# Editing a minibinder against a Paenibacillus Aha1-like protein

A lone tryptophan sits among the helix and loop residues of this binding site. The target is an Activator of Hsp90 ATPase homologue 1/2-like C-terminal domain-containing protein from Paenibacillus, possibly just one domain of it.

Target sequence: MTIKHEIFIEKELDLVWRAWTEEDRVKAWLAPAARIEPWEGGKYELYFSPNDQGPTGCRLIKYEQPRALQFEWKGPEIFAETMNQDGDLTMVQVNFKQLEDLTRLSVMHIGWKNTPQGMAARQWHVRTWLQLLDELKAELESKESILSRP

Starting 82-residue minibinder: SRRRRARRRREQYLTQVIWAAEIFIELAKATDDVSSLVKPTKKLESEFNAFMAKNNRPDTAGLAAVALSKLRRLISIVKAKQ

Predicted starting complex, target first:
Amino acid sequence: MTIKHEIFIEKELDLVWRAWTEEDRVKAWLAPAARIEPWEGGKYELYFSPNDQGPTGCRLIKYEQPRALQFEWKGPEIFAETMNQDGDLTMVQVNFKQLEDLTRLSVMHIGWKNTPQGMAARQWHVRTWLQLLDELKAELESKESILSRP
Amino acid sequence: SRRRRARRRREQYLTQVIWAAEIFIELAKATDDVSSLVKPTKKLESEFNAFMAKNNRPDTAGLAAVALSKLRRLISIVKAKQ
Repeated sequence: MTIKHEIFIEKELDLVWRAWTEEDRVKAWLAPAARIEPWEGGKYELYFSPNDQGPTGCRLIKYEQPRALQFEWKGPEIFAETMNQDGDLTMVQVNFKQLEDLTRLSVMHIGWKNTPQGMAARQWHVRTWLQLLDELKAELESKESILSRP
Repeated sequence: SRRRRARRRREQYLTQVIWAAEIFIELAKATDDVSSLVKPTKKLESEFNAFMAKNNRPDTAGLAAVALSKLRRLISIVKAKQ
């Protein structure tokens, strides 16, 4: 079971890569708070609630600048029983390719349990990824966003 | 601007709640045994209430009303089948 989204962004590859890999930039579109150590095995911790208090433990599994990123994902608390237990973490794979004036961004999200609760979590994330990727594209293509500046 | 970003984040959260409630409503309607939905439904309600206590703004009130309506329907279905 896989979520797969692909978008094209009118922005150079380096800035698209940095939108996923720098805490200041991640906080503009992906999550309100983050702790990121930008190397393979480093932290990739996202905090979606102001009430989150501890490290998530999520790590970068692949860090192949500027083409590929893979990291562990913890879902929101409403899906914690299906997504966030030991051995249950899903994985996000992001691939980047420069195509003339565009960056092609591919997001794959894998590791969903084939249960009603797992499929509900997946369905929710399909919609949420579309919302987040629309925001990412809008921010990167805006002249006023931190994401669009070196 | 900070104000526009804050509004967008409220809209995003409220939309995410609506989607979660709709998905859980469909699960609850499709099964006679809702035991696995009780805890997630209570978590969604608790998180929504906490969010609204700090983020109930006029410019997102309509979306918040939709989220509340969906959440109440979910709670009702789960309670009826417990």

That tryptophan, the target's Trp124, faces the binder's first helix. All structures and binding effects here are computed, and none is measured. Each mutant makes one binder edit to the reference, the best design so far, and edits carry forward only where stated.

## Glutamine 16 to methionine

Gln16, in the first helix, rests on the target's Trp124 and hydrogen-bonds to Gln131. How does methionine compare?

It is predicted to bind worse. Met16 keeps the Trp124 contacts and reaches the target's Thr128 and Leu132, but the added packing apparently cannot repay the lost bond to Gln131.

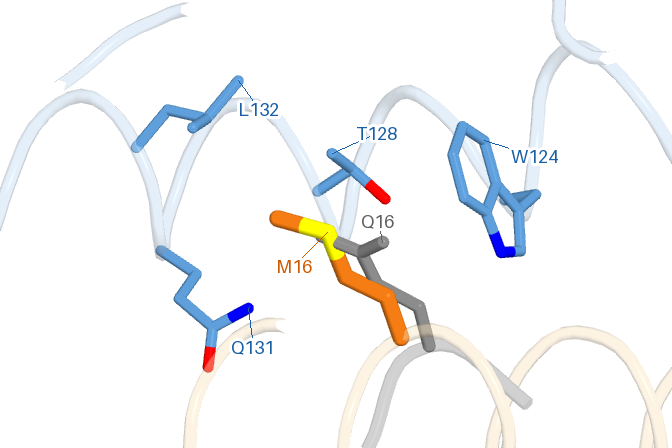
Glutamine 16 (gray) to methionine (orange), with target residues Trp124, Thr128, Gln131 and Leu132 in blue. Dashes in these pictures mark polar contacts in a single prediction; a bond that most other predictions lack is treated as absent in the text.

## Tryptophan 19 to glutamine

A turn along, Trp19 lies against the target's Arg127 and Gln131. What does glutamine do here?

The edit is expected to hurt badly. Gln19 touches only Arg127, and the binder's Gln12 and Gln16 also lose Gln131. The broad ring probably supports this whole cluster.

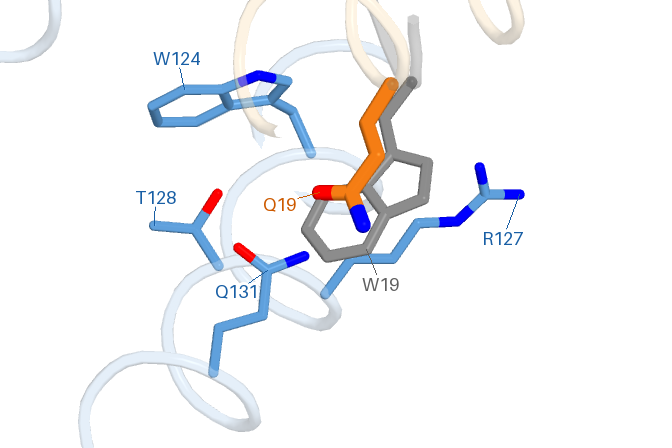
Tryptophan 19 to glutamine, with target Arg127 and Gln131.

## Tryptophan 19 to glutamate

What if the same ring, beside the target's Arg127 and Gln131, gives way to a negative charge?

Predicted binding is far worse, and the binder cannot be placed reliably. Glutamate could in principle pair with arginine, but charge seems a poor substitute for a large, flat surface.

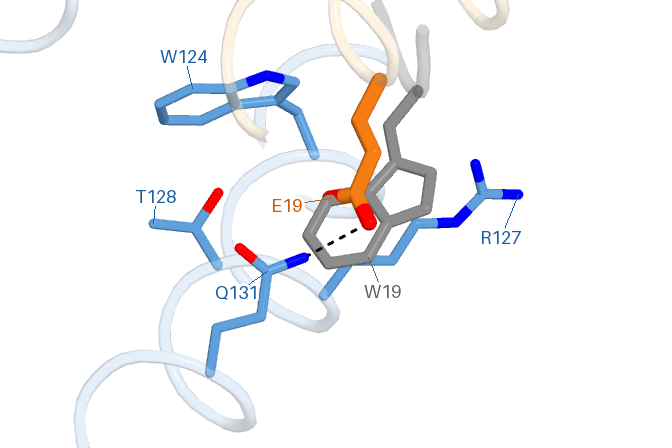
Tryptophan 19 to glutamate, with target Arg127 and Gln131.

## Glutamine 12 to tyrosine

Gln12, earlier in the helix, leans on the target's Gln131. How does tyrosine fare?

It is predicted to impair binding severely. Tyr12 keeps Gln131 and hydrogen-bonds to the target's Glu135, while the binder's distant Leu27 loses the target's Ala120. Fitting the ring may shift the helix.

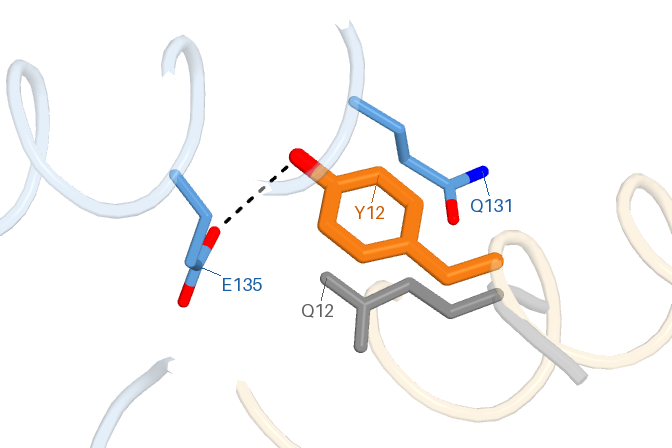
Glutamine 12 to tyrosine, with target Gln131 and Glu135.

## Lysine 43 to serine

In the second helix, Lys43 lies along the target's loop residues Glu77 and Ile78. What happens with a short serine?

Predicted binding is essentially unchanged. Ser43 only grazes the pair, but the binder's Pro40 now meets Ile78, perhaps compensating.

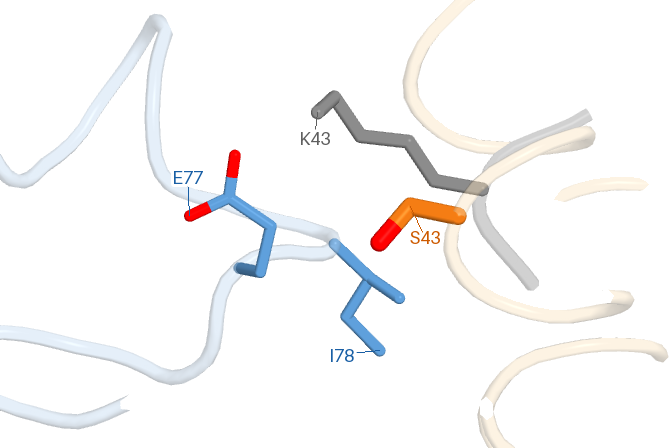
Lysine 43 to serine, with target Glu77 and Ile78.

## Isoleucine 23 to tryptophan

Ile23, in the first helix, nestles against the target's Ala120, Gln123 and Trp124. What does tryptophan bring?

This mutant is predicted to bind far worse. No dependable arrangement emerges, and the double ring is plausibly too large for the space.

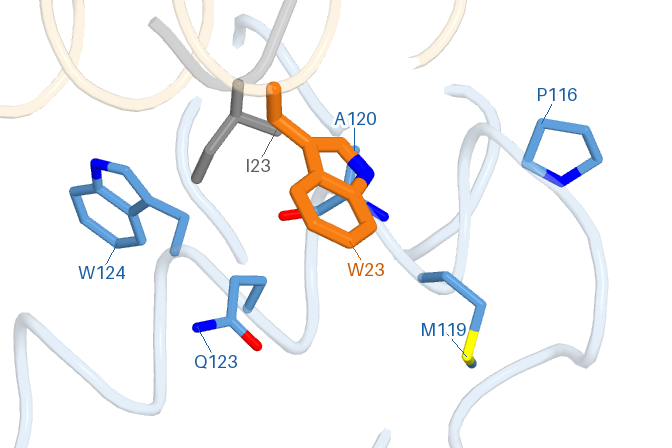
Isoleucine 23 to tryptophan, with target Ala120, Gln123 and Trp124.

## Lysine 43 to arginine

Arginine preserves the charge of Lys43, which touches the target's Glu77 and Ile78. Does the swap matter?

It is expected to make little difference. Arg43 hydrogen-bonds to the backbone of Glu77 and forms a salt bridge with the target's Glu81, while the binder's Phe24 picks up Ile78. Competition from water may offset these polar gains.

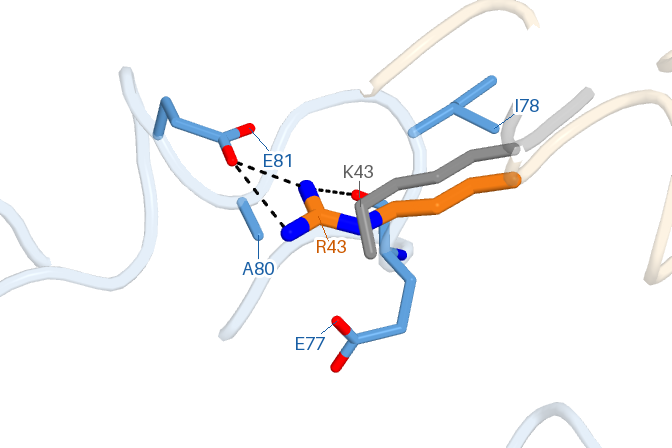
Lysine 43 to arginine, with target Glu77, Ile78 and Glu81.

## Isoleucine 23 to histidine

How does histidine do in place of Ile23, against the target's Ala120, Gln123 and Trp124?

It is predicted to impair binding greatly, leaving the binder's placement uncertain. A flat, polar ring probably fits poorly where a branched hydrocarbon sits.

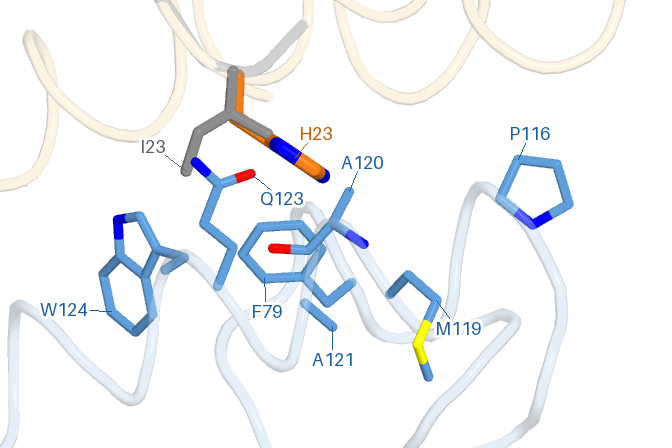
Isoleucine 23 to histidine, laid onto the reference's pose, with target Ala120, Gln123 and Trp124.

## Arginine 9 to tyrosine

Arg9, early in the first helix, hydrogen-bonds to the backbone of the target's Lys27. What follows from putting tyrosine there?

The edit is expected to hurt. Tyr9 finds no lasting partner. The lost bond need not be the cause, since the stiff ring may itself be awkward here.

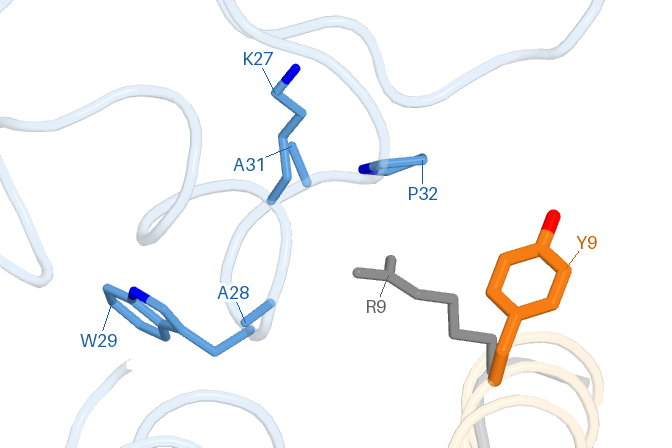
Arginine 9 to tyrosine, with target Lys27 and Ala28.

## Phenylalanine 24 to alanine

Phe24 reaches from the first helix to the target's loop residue Phe79. What does removing its ring do?

The mutant is predicted to bind about as well. The binder's Ala24 and Pro40 both meet the target's Ile78, while its Ser36 loses a hydrogen bond to the target's Gln117. Repacking may cover for the ring.

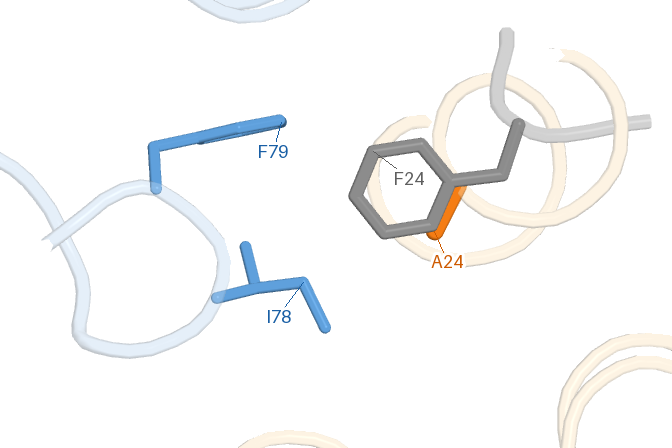
Phenylalanine 24 to alanine, with target Ile78 and Phe79.

## Leucine 27 to methionine

Late in the first helix, Leu27 sits on the target's Pro116 and Ala120. How does an unbranched chain compare?

Methionine is predicted to improve binding, and this mutant becomes the reference. Met27 keeps both partners, and the binder's Phe24 and Ser36 gain packing against the target's Ile78 and Gln117, respectively. Its flexibility may let these neighbours settle.

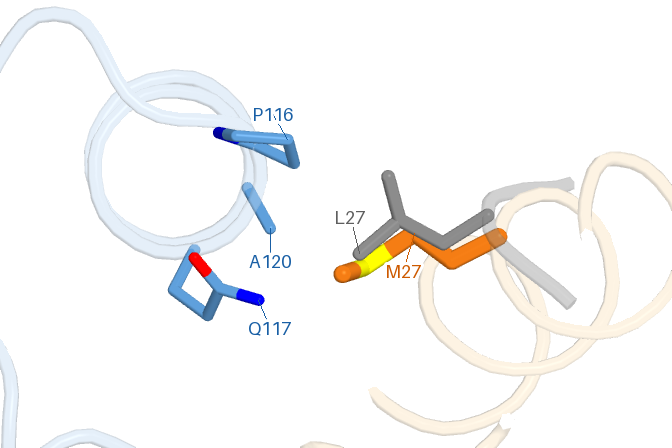
Leucine 27 to methionine, with target Pro116, Gln117 and Ala120.

## Isoleucine 23 to glutamine

What about flexible glutamine where Ile23 meets the target's Ala120, Gln123 and Trp124?

Binding is predicted to be much worse, with no trustworthy model of the complex. The likely cost is burying an amide where nonpolar packing is needed.

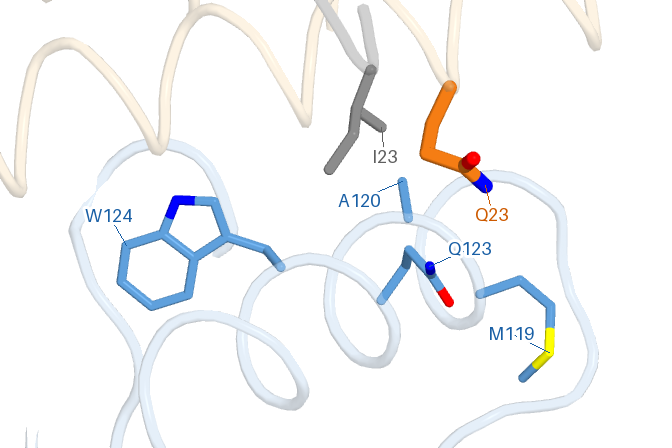
Isoleucine 23 to glutamine, with target Ala120, Gln123 and Trp124.

## Arginine 9 to methionine

Arg9 bonds to the backbone of the target's Lys27. What happens with a flexible, uncharged replacement?

Predicted binding holds level, although Met9 makes no stable contact. The hydrogen bond thus looks dispensable, which suggests that tyrosine's penalty comes from its ring.

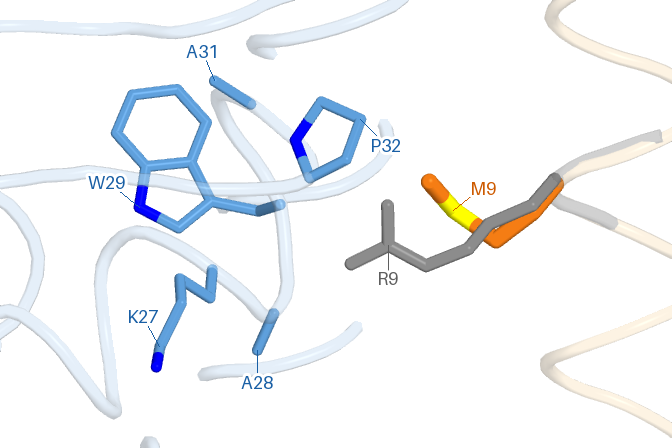
Arginine 9 to methionine, with target Lys27 and Ala28.

## Glutamine 16 to threonine

Gln16 spans the target's Trp124 and Gln131. How does a shorter polar residue fare?

Threonine is expected to hurt greatly, and the binding geometry becomes unclear. Like methionine, it probably misses the bond to Gln131, and it also lacks the length to pack along Trp124.

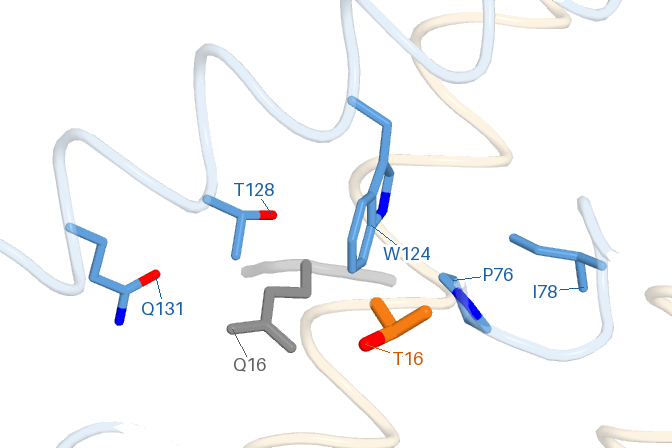
Glutamine 16 to threonine, with target Trp124 and Gln131.

## Lysine 43 to isoleucine

What if a branched hydrocarbon replaces Lys43 beside the target's Glu77 and Ile78?

This edit is expected to help, and it joins Met27 in the reference. Ile43 touches the same two residues. Since serine and arginine change little, the gain plausibly comes from a snugger nonpolar fit against Ile78.

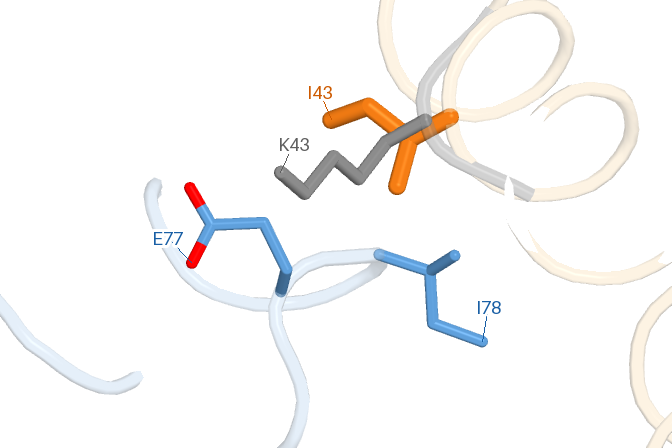
Lysine 43 to isoleucine, with target Glu77 and Ile78.

## Phenylalanine 24 to aspartate

Phe24 now contacts both Ile78 and Phe79 of the target. What does aspartate do there?

The mutant is predicted to bind far worse and has no well-defined placement. Alanine is tolerated, so the trouble is probably a charge pressed against two oily side chains.

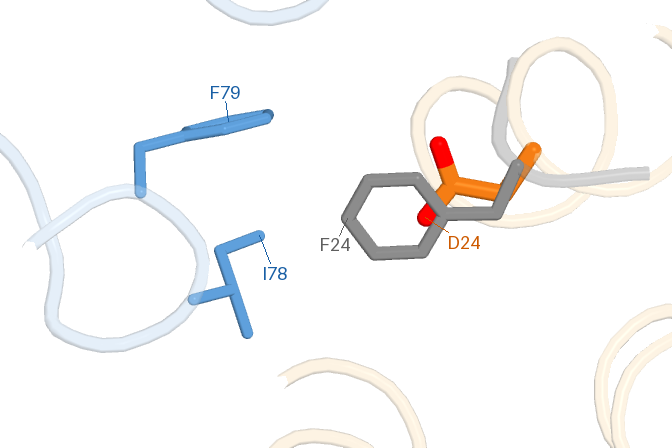
Phenylalanine 24 to aspartate, laid onto the reference's pose, with target Ile78 and Phe79.

## Alanine 20 to isoleucine

Ala20, midway along the first helix, just brushes the target's Ile78 and Trp124. What comes of enlarging it?

Isoleucine is predicted to impair binding sharply. It contacts the target's Ile78, Phe79 and Trp124, but the binder's Phe24 loses Ile78. The extra bulk may act as a wedge between closely fitted surfaces.

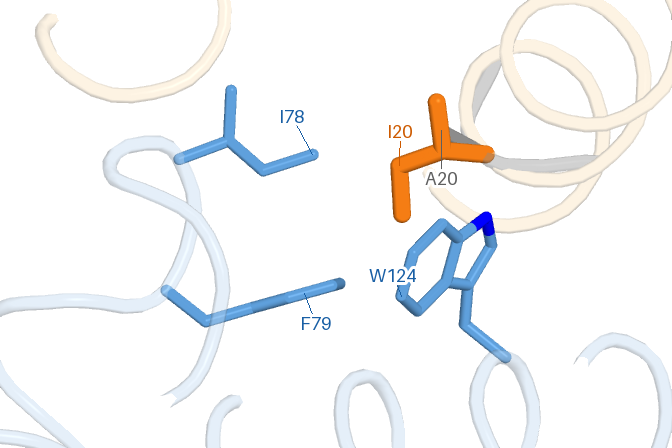
Alanine 20 to isoleucine, with target Ile78, Phe79 and Trp124.

## Methionine 27 to histidine

Met27 covers the target's Pro116 and Ala120. How does a polar ring compare?

It is predicted to bind better, so histidine replaces methionine in the reference. His27 keeps both contacts, adds the target's Met119 and hydrogen-bonds to Gln123. These gains seem to outweigh a lost salt bridge between the binder's Arg5 and the target's Glu139.

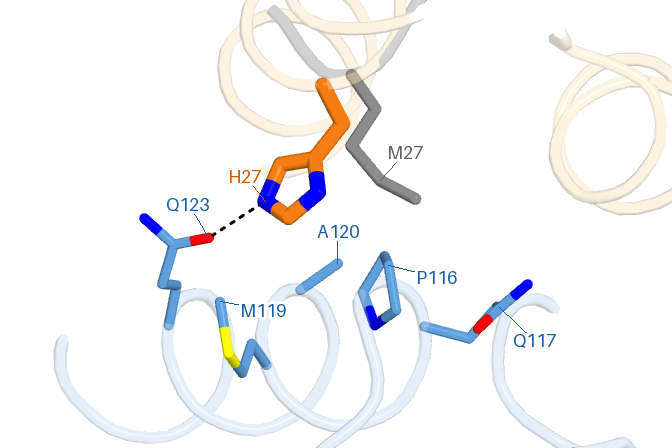
Methionine 27 to histidine, with target Pro116, Met119, Ala120 and Gln123.

## Arginine 8 to alanine

Near the start of the first helix, Arg8 touches the target's Glu135 and forms a salt bridge with Glu139. What does trimming it do?

The predicted effect is negligible, though Ala8 has no persistent partner. This charge pair probably contributes little, perhaps because water screens it.

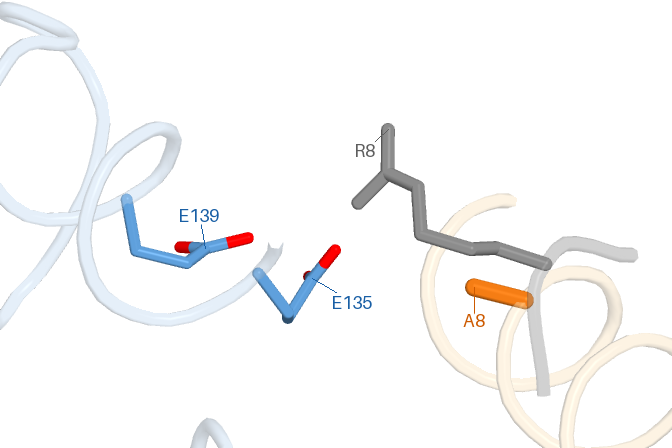
Arginine 8 to alanine, with target Glu135 and Glu139.

## What this target wants from a binder

The best design overall carries leucine 27 to histidine and lysine 43 to isoleucine. It is predicted to bind far better than the start, with a confidently modelled interface.

Final sequence: SRRRRARRRREQYLTQVIWAAEIFIEHAKATDDVSSLVKPTKILESEFNAFMAKNNRPDTAGLAAVALSKLRRLISIVKAKQ

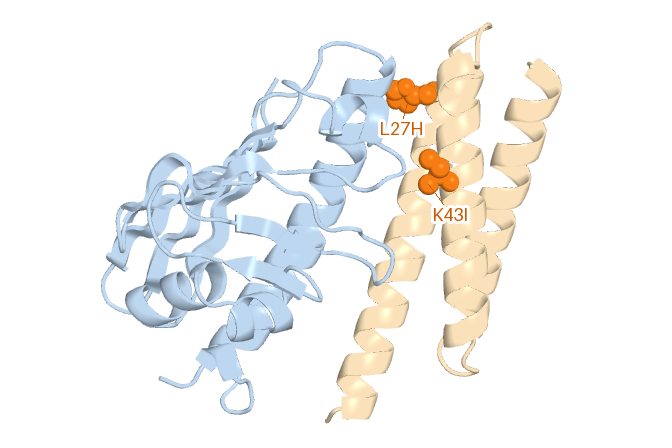
The final complex, with the target pale blue, the binder pale orange, and its edited His27 and Ile43 side chains as orange spheres.

The predictions favor a first helix closely matched to the target helix bearing Trp124. The binder's Gln16 supplies reach and a hydrogen bond, Trp19 a broad aromatic face, and Ile23 a compact nonpolar shape, while Ala20 stays small. Around this core, they favor histidine at binder position 27, where it both packs and hydrogen-bonds, and isoleucine at 43, against the target's Ile78 loop.

The polar contacts of binder positions 8 and 9 appear individually optional, and position 24 accepts phenylalanine or alanine. The predictions argue against tyrosine at 9 or 12, extra bulk at 20, polar or oversized residues at 23, and a negative charge at 24. On this surface, extra contacts are expected to help only if the existing fit survives.